An isoleucine on a strand near the N-terminus of a bacterial thioesterase marks the site studied here. Around this hydrophobic side chain lie threonine-rich strands, part of a helix and a short loop bearing an aspartate. The thioesterase is the target, and the binder is an antibody Fv.

Target sequence: MFTQTMIAGWGDMDFNSHMRNTAYLDKSADSRMLFFAAHGFSAQEFARRRIGPVVRKDEVDYFREVNLLETIEVGLSLAGLSEDGSRFRLCNEFTRADGKPSARVISTGGWLDLAARKLIVPPEALLAAMRLLPRTDDFVALPSSV

Starting design: VH: QVQLQESGPGLVKPSETLSLTCTVSGFSISRAVWHWVRQAPGKGLEWLGVIDIQGITLYNTPFTSRLTISVDTSKNQFSLKLSSVTAADTAVYYCARYERFAFRHWGQGTLVTVSS VL: EIVLTQSPDFQSVTPKEKVTITCRASQSVDMVLHWYQQKPDQSPKLLIKHASELESGIPSRFSGSGSGTDFTLTINSLEAEDAATYYCQQLKNFPYTFGQGTKLEIK

Co-folded model of the target and the binder:
């Protein structure tokens, strides 16, 4: 299981001193980039290859608030994948210090060739890394985008 | 396996800066939040502070003016600096990792003595 | 800051007896209270998380209870190897705090 531990900082708060909805998206992106980097796809490697992930849709369910300076666990799992890896659904689950769920973020997207501005099949090593993620109970096979 | 190991000088003179490094092996430092805890001889545990990969640091109130915690991702290390030390800062210093709600991974501890 | 006060500070105990250690928080920590065991010259070791959840590999003679401000660690049928100092810890609010410790010795 791939997880990250993060702190809900001052910049993550809304008016009520609870973690704001956009902070969940930011931390989900951080979780995903750390996963890719752990498998040889650092930000520098993405830049060298001139490729990157792109998200078309975010779906968020909010269950419980996260308080200022609370430590949270951010899990990463696979909610969908096409056979060629050109389309994905990535799921981040946020768990409070008391072990109760805070939010679930699902992002649907693919891979972009930044020079050609085209959707592509990811490198084989990246696809292999994606297949190492645990699958969600609602995992779905996706059609190719290419 | 995840291993944490503290290193640094065992003797520091009063008014100087105590400097320690925690080397993490078997786990990427970027994936967790990292703590320093100390224990004066014959005394209890005292939490000093925490750092995460986003650069958020939080320090226990008595240490806010003297303590700096930093991370070096290229070396998979995080560090503690405590300035203006006195004999009261003599302690065993532990690095620790929060995982699944608690401090599950601890270094073996290093004694730092503050003495002339 | 949340102060955790343990009782007793020290107890000399006979093997096979039941031992009870309490931890009182100055304000509610909900269930975000953990118990650690520390033997001489060793790092602390997690026993119980979230007040009552026994950590994997810890003997079933250890148990925890409580919520809010009043918490208890219980050792049923004490073993000689349980001679150690025990700490409660709250991770509900910064700054994180430990209790002052309870030292158990074997008679």
């Amino acid at each position: 299981m791939f997880t990250q531990t993060m702190i809900a900082g001052w910049g993550d708060m809304d008016f009520n001193s609870h973690m704001r909805n956009t902070a969940y998206l930011d931390k989900s992106a951080d979780s995903r980039m750390l996963f890719f980097a752990a498998h040889g796809f650092s930000a520098q490697e993405f830049a060298r290859r001139r490729i990157g992930p792109v998200v078309r849709k975010d779906e968020v369910d909010y269950f419980r608030e996260v308080n200022l300076l609370e430590t949270i666990e951010v899990g990463l799992s696979l909610a969908g994948l096409s056979e060629d890896g050109s389309r994905f659904r990535l799921c981040n689950e946020f768990t409070r210090a008391d072990g109760k769920p805070s939010a679930r973020v699902i992002s649907t997207g693919g891979w972009l060739d930044l020079a050609a501005r085209k959707l592509i099949v990811p490198p084989e090593a990246l696809l292999a890394a994606m297949r190492l993620l645990p699958r969600t109970d609602d995992f779905v096979a996706l059609p190719s985008s290419v | 396996q995840v291993q944490l190991q503290e290193s640094g000088p065992g003797l520091v003179k009063p008014s100087e800066t105590l400097s320690l490094t925690c080397t993490v092996s078997g786990f990427s430092i970027s994936r967790a939040v990292w703590h320093w805890v100390r224990q004066a001889p014959g005394k209890g545990l005292e939490w000093l502070g925490v750092i995460d990969i986003q650069g958020i640091t939080l320090y226990n109130t008595p240490f806010t003016s003297r303590l700096t915690i930093s991370v070096d991702t290229s070396k998979n290390q995080f560090s503690l600096k405590l300035s203006s030390v006195t004999a009261a800062d003599t302690a065993v210093y532990y690095c620790a990792r929060y995982e699944r709600f608690a401090f599950r991974h601890w270094g073996q501890g290093t004694l730092v003595t503050v003495s002339s | 800051e949340i102060v955790l006060t343990q009782s007793p500070d020290f107890q000399s105990v006979t093997p096979k007896e039941k031992v009870t250690i309490t931890c009182r928080a100055s304000q509610s920590v909900d269930m975000v209270l953990h118990w650690y065991q520390q033997k001489p010259d060793q790092s602390p070791k997690l026993l119980i998380k979230h007040a009552s959840e026994l950590e994997s590999g810890i003997p079933s003679r250890f148990s925890g209870s409580g919520s809010g401000t009043d918490f208890t660690l219980t050792i049923n049928s004490l073993e000689a190897e349980d001679a150690a100092t025990y700490y409660c810890q709250q991770l509900k609010n910064f700054p994180y705090t430990f209790g002052q410790g309870t030292k158990l010795e074997i008679k």

Binder residues carry the prefix H: or L: for the heavy or light chain, and target residues carry none. Numbering is sequential along each chain and follows no antibody scheme. All structures and outcomes below are computed predictions, and none rests on a measured affinity.

In the starting design, CDR-H1 lies along F2 to I7, CDR-H2 gathers around I7, and CDR-H3 and the light chain reach L69, T71 and the A97 to G99 loop. Each candidate is made from, and compared with, the best design so far, called the template.

## Candidate 1: H:I56->S

H:I56, which rests against I7 from CDR-H2, becomes serine. The binder bearing this change is predicted to stick to the target far worse than the template. No reliable bound structure emerges, but a small polar side chain is probably poor cover for the hydrophobic I7.

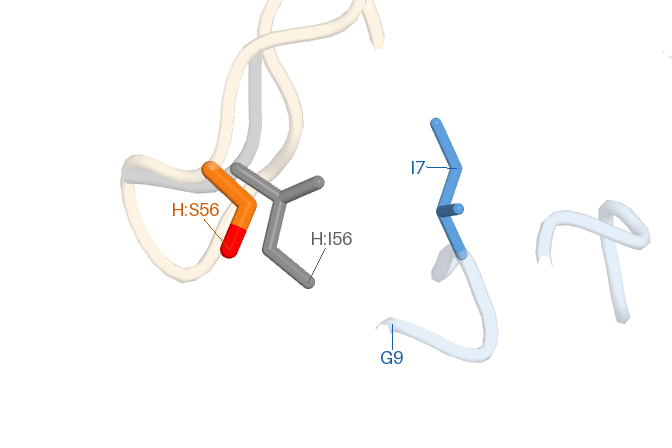
H:I56->S is shown with the old side chain in gray, the new one in orange, and target residues I7 and G9 in blue. Throughout, dashed lines are the polar contacts of just the one model drawn; the description keeps to bonds found in a majority of the models.

## Candidate 2: L:F94->T

L:F94 in CDR-L3 lies against L69. If threonine is introduced here, binding is predicted to improve, and this candidate becomes the template. L:T94 only grazes L69, so added contact does not explain the gain. The ring may have been too bulky for this spot.

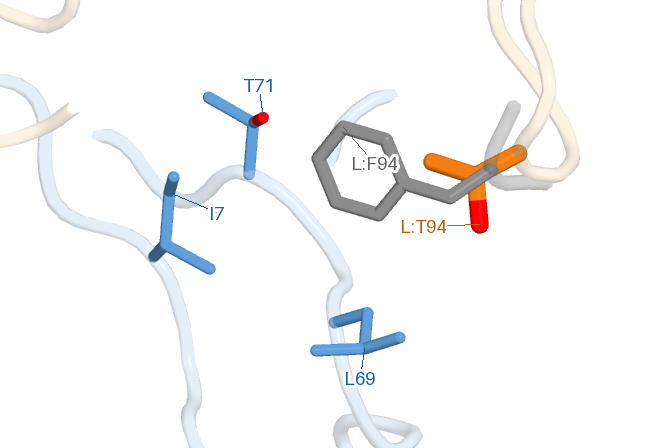
L:F94->T is shown with target residues I7, L69 and T71.

## Candidate 3: L:V32->R

Arginine replaces L:V32, a CDR-L1 residue that touches D98. For this binder, the change greatly hinders predicted binding, and the complex cannot be modelled with confidence. Although arginine could in principle pair with D98, its long side chain may not fit beside the loop.

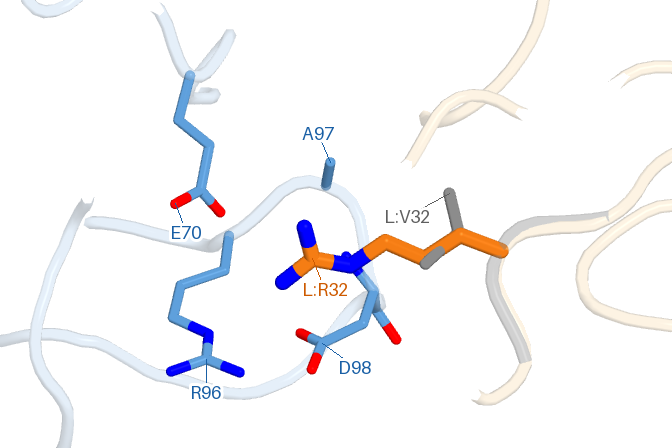
L:V32->R is laid onto the earlier design's pose, beside target residues E70, R96, A97 and D98.

## Candidate 4: L:H50->N

L:H50 in CDR-L2 hydrogen-bonds to the A97 backbone and leans on D98. In the asparagine variant, the binder's modelled hold on the target is far weaker. Its placement is uncertain, so no new contacts can be assigned. Asparagine can also form hydrogen bonds, but presumably lacks the reach and flat surface of the histidine ring.

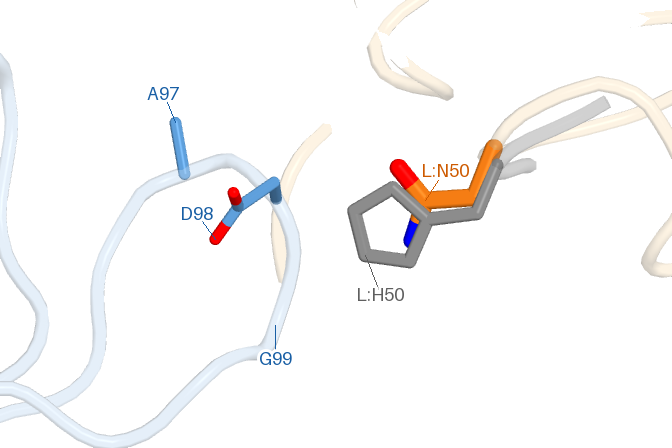
L:H50->N is shown with target residues A97, D98 and G99.

## Candidate 5: H:R31->H and H:R100->E

Two arginines change together. H:R31 in CDR-H1 covers F2 and Q4, hydrogen-bonds to the T3 backbone and pairs its own backbone with that of T5, while H:R100 in CDR-H3 only brushes E73. The variant is expected to bind about as well as the template, which is retained.

H:H31 keeps F2 and the T5 bond, and exchanges T3 and Q4 for L34. H:E100 remains marginal to E73. Both changes may be tolerated, or their effects may cancel.

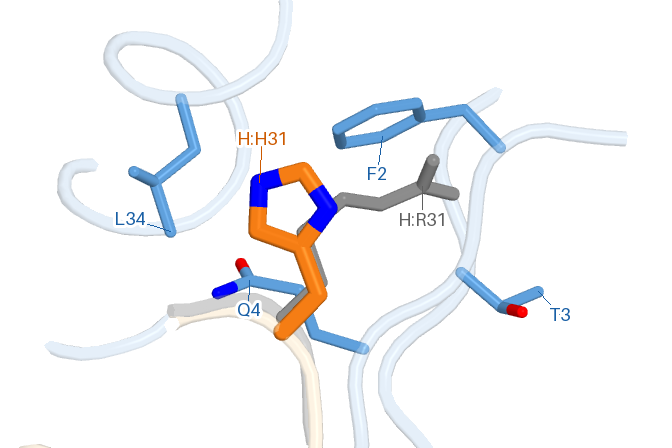
H:R31->H is shown with target residues F2, T3, Q4 and L34.

## Candidate 6: H:V33->Y

Tyrosine replaces H:V33, which sits in CDR-H1 against T5, M6 and I7. The variant's predicted binding falls far short of the template's, and it has no dependable bound arrangement. Valine already meets the strand closely, so a large ring probably has nowhere to go.

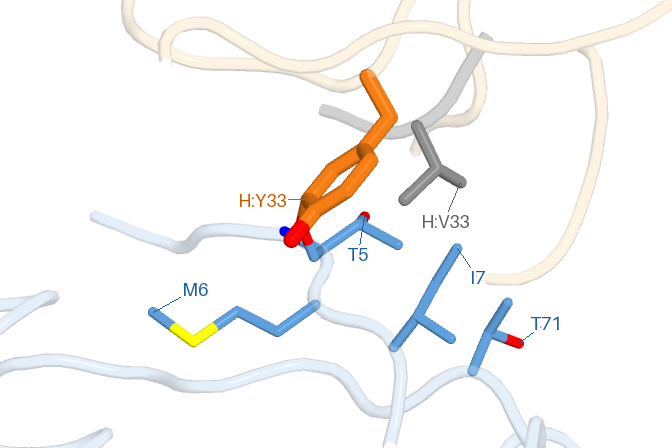
H:V33->Y is shown with target residues T5, M6, I7 and T71.

## Candidate 7: H:I53->Y and L:N93->S

Neither H:I53 in CDR-H2 nor L:N93 in CDR-L3 touches the target consistently. The binder bearing tyrosine and serine in their places is predicted to stick better than the template, and both changes are carried forward.

H:Y53 lies against M6 and L34 and hydrogen-bonds to D30. L:S93 makes no stable contact, and H:I56 loses touch with I7. The ring's reach onto a hydrophobic patch is a plausible source of the gain, although neither change is tested alone.

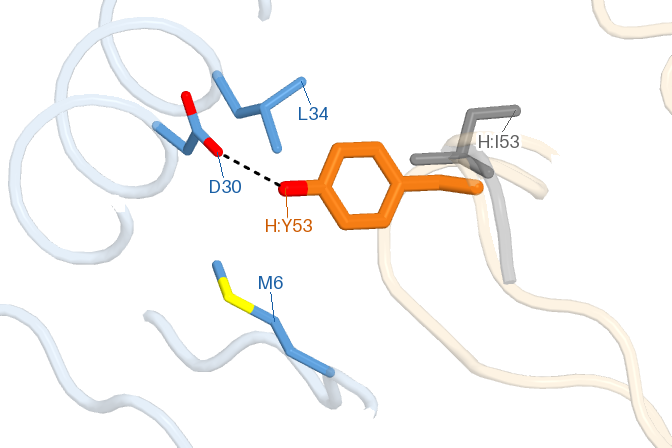
H:I53->Y is shown with target residues M6, D30 and L34.

## Candidate 8: H:R31->D and H:F101->Y

In this template, H:R31 touches F2 and bonds to the backbones of T3 and T5, while H:F101 in CDR-H3 covers T95, A97 and G99. If aspartate and tyrosine are introduced, respectively, binding is predicted to weaken.

H:D31 keeps the T5 bond and meets Q4 but gives up F2 and T3. H:Y101 retains the same partners, and H:D52 gains a hydrogen bond to the I7 backbone. Uncovering F2 may be the cost, though the added hydroxyl on H:Y101 could also contribute.

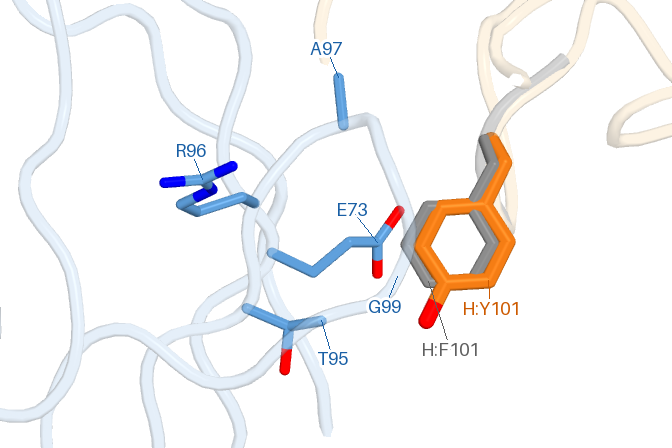
H:F101->Y is shown with target residues E73, T95, R96, A97 and G99.

## Candidate 9: H:A32->D

Aspartate replaces H:A32, a CDR-H1 residue that scarcely reaches T5. For this binder, the change hinders computed binding. H:D32 forms a hydrogen bond to T5, but H:R31 loses its bond to the T3 backbone and H:V33 loses M6. The larger, charged side chain seems to gain its bond by unsettling its neighbours.

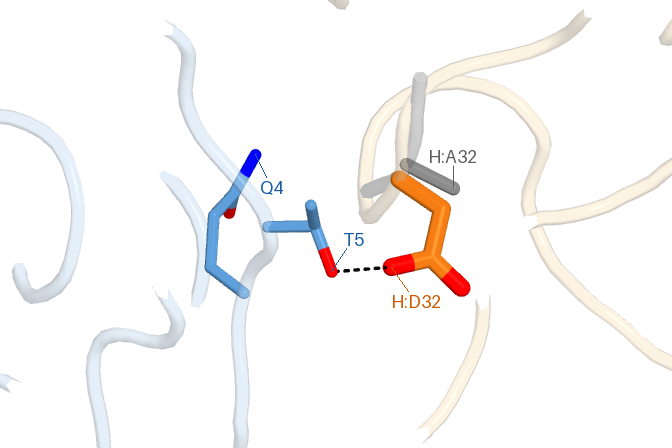
H:A32->D is shown with target residues Q4 and T5.

## Candidate 10: H:L58->M

H:L58 in CDR-H2, which contacts L69, becomes methionine. The variant is expected to bind the target better and becomes the template. H:M58 also contacts L69, so the gain has no clear structural explanation. A flexible, unbranched side chain may settle more easily on this hydrophobic surface.

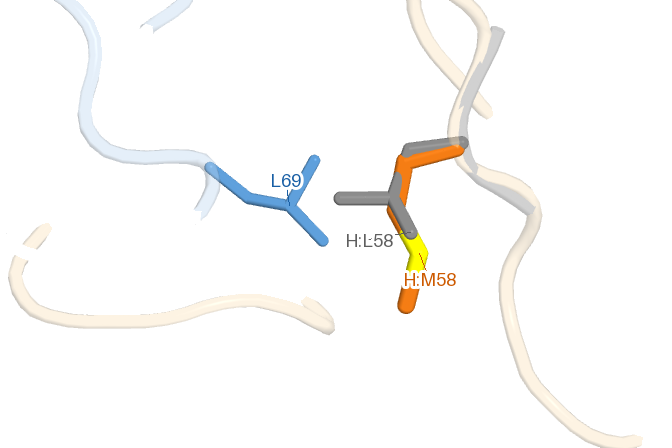
H:L58->M is shown with target residue L69.

## Candidate 11: H:R104->N

Asparagine replaces H:R104, a CDR-H3 residue with no lasting target contact. The variant outperforms the template in predicted binding and takes its place.

H:N104 also stays clear of the target, yet contacts shift elsewhere. H:R31 gains L34, H:Y53 gains Q4, and H:Q54 bonds to the I7 backbone. Meanwhile, H:Y53 leaves D30, L:V32 leaves A97, and L:Y96 loses its hydrogen bond to T71. The benefit is presumably indirect, through loop shape or charge.

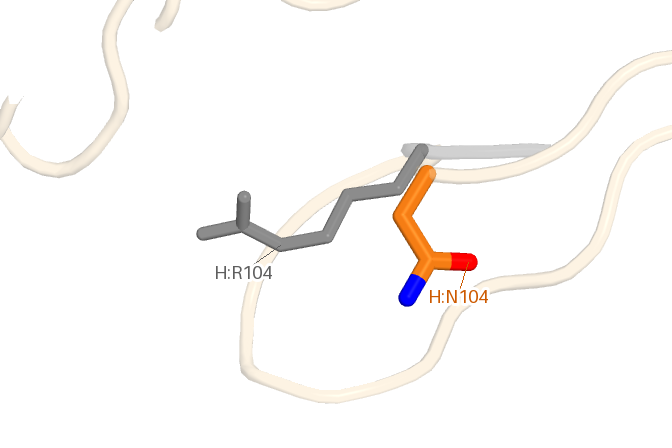
H:R104->N is shown, with no target residue near enough to be drawn.

## Candidate 12: H:S30->K and H:A32->I

Both changes fall in CDR-H1, where H:S30 makes a backbone hydrogen bond to Q4 and touches L34, and H:A32 just reaches T5. In this variant, the binder's predicted hold on the target is far weaker, and no trustworthy complex results. Either larger side chain could disturb the loop's fit along the strand, and their effects cannot be separated.

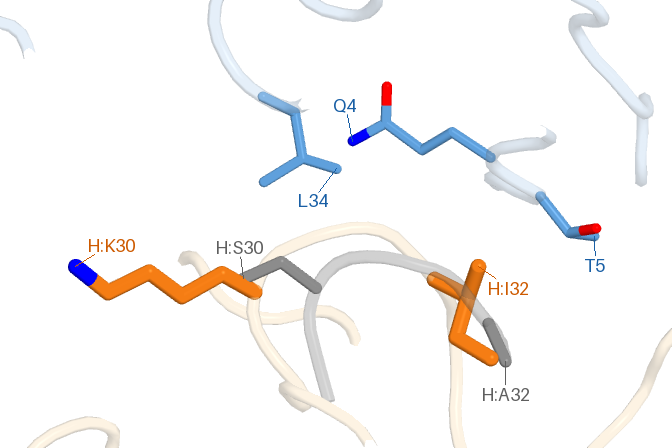
H:S30->K and H:A32->I are laid onto the earlier design's pose, beside target residues Q4, T5 and L34.

## Candidate 13: H:A32->H

H:A32, in light contact with T5, now changes alone to histidine. The variant is expected to bind the target far worse. H:H32 only skims Q4 and T5. H:Q54 loses its hydrogen bonds to K27 and the I7 backbone, and H:R31 loses L34, although H:Y53 gains L34 and L:V32 gains A97. Together with the aspartate and isoleucine variants, this suggests that the position has room only for a small side chain.

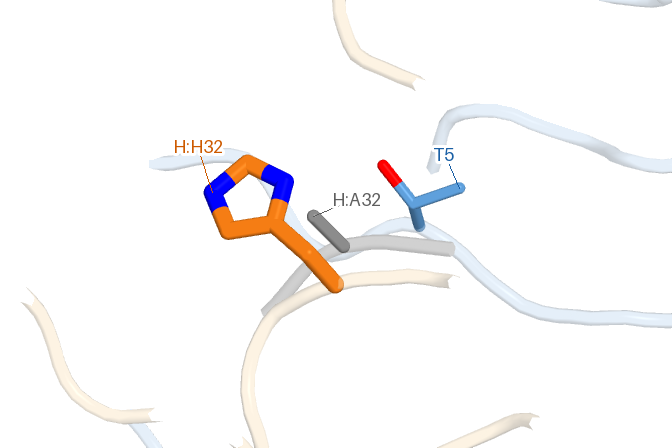
H:A32->H is shown with target residue T5.

## Candidate 14: H:Y53->F

H:Y53, now resting on Q4 and M6, loses its hydroxyl to become phenylalanine. The variant's modelled binding parallels that of the template, so tyrosine stays. H:F53 keeps both contacts, and H:E99 no longer sits close to the like-charged E73. The ring appears to matter more than the hydroxyl.

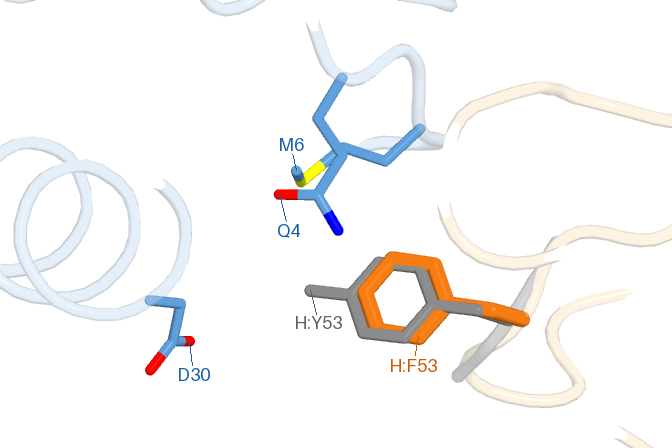
H:Y53->F is shown with target residues Q4, M6 and D30.

## Candidate 15: L:V32->W

Tryptophan replaces L:V32, which abuts D98. The binder bearing this change is predicted to stick worse than the template. L:W32 covers both A97 and D98, H:I56 gains G9, and H:E99 is no longer near E73. H:F101 exchanges G99 for T71 and I72, while H:R31 loses L34. As with arginine, bulk here probably disturbs how the binder sits, and the added contacts do not compensate.

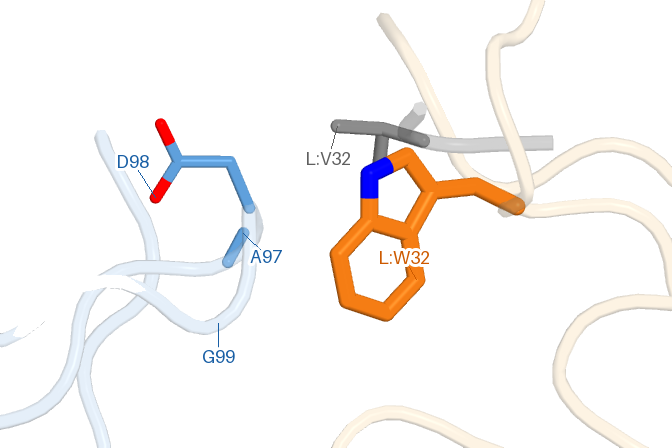
L:V32->W is shown with target residues A97, D98 and G99.

## Candidate 16: H:D52->I

H:D52 in CDR-H2 lies against I7 and hydrogen-bonds to its backbone. If isoleucine is introduced, binding is predicted to weaken sharply, and the binder can no longer be placed reliably. Isoleucine might suit the side chain of I7, but it probably leaves a buried backbone group without a partner.

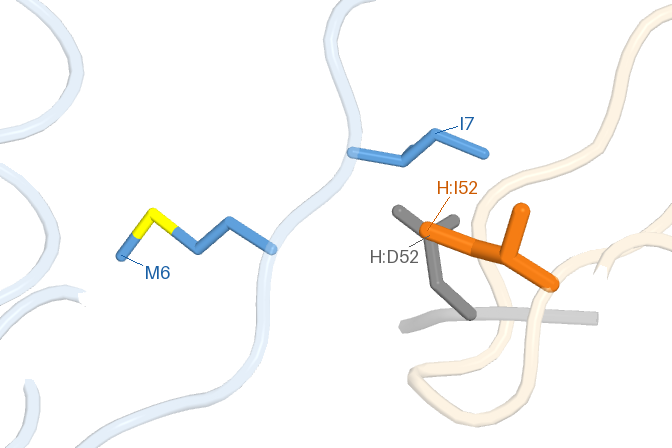
H:D52->I is shown with target residues M6 and I7.

## The final design and the target's preferences

The best design overall is candidate 11, which carries H:I53->Y, H:L58->M, H:R104->N, L:N93->S and L:F94->T. Its predicted binding is far better than that of the starting design, and its interface is modelled with confidence.

Final design: VH: QVQLQESGPGLVKPSETLSLTCTVSGFSISRAVWHWVRQAPGKGLEWLGVIDYQGITMYNTPFTSRLTISVDTSKNQFSLKLSSVTAADTAVYYCARYERFAFNHWGQGTLVTVSS VL: EIVLTQSPDFQSVTPKEKVTITCRASQSVDMVLHWYQQKPDQSPKLLIKHASELESGIPSRFSGSGSGTDFTLTINSLEAEDAATYYCQQLKSTPYTFGQGTKLEIK

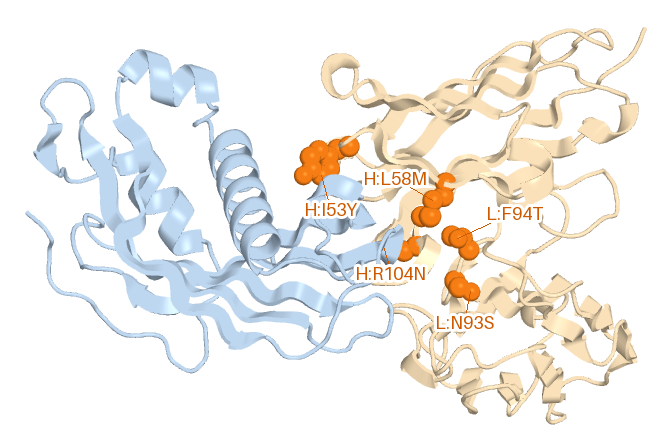
The whole final complex is shown with the target in pale blue, the binder in pale orange, and side chains that differ from the start as orange spheres.

The predictions favor a binder that meets both the side chains and the backbone of the strand from F2 to I7. H:V33, H:V50, H:I56 and H:M58 give I7 an aliphatic surround, while H:D52 and H:Q54 supply polar partners for its backbone. H:R31 covers F2 and pairs with the T5 backbone. An aromatic ring at H:53, either tyrosine or phenylalanine, suits the surface at M6.

Around the A97 to G99 loop, the favored arrangement has the ring of H:F101, a hydrogen-bonding histidine at L:50 and a compact valine at L:32. Threonine is preferred to phenylalanine at L:94 and asparagine to arginine at H:104, although neither adds a direct contact.

The predictions disfavor enlarging H:A32, H:V33 or L:V32, making H:I56 small and polar, shortening L:H50 to asparagine, and giving H:52 a hydrophobic side chain. Where the binder already lies close to this target, they favor a compact side chain over a larger one, even when the larger one adds contacts.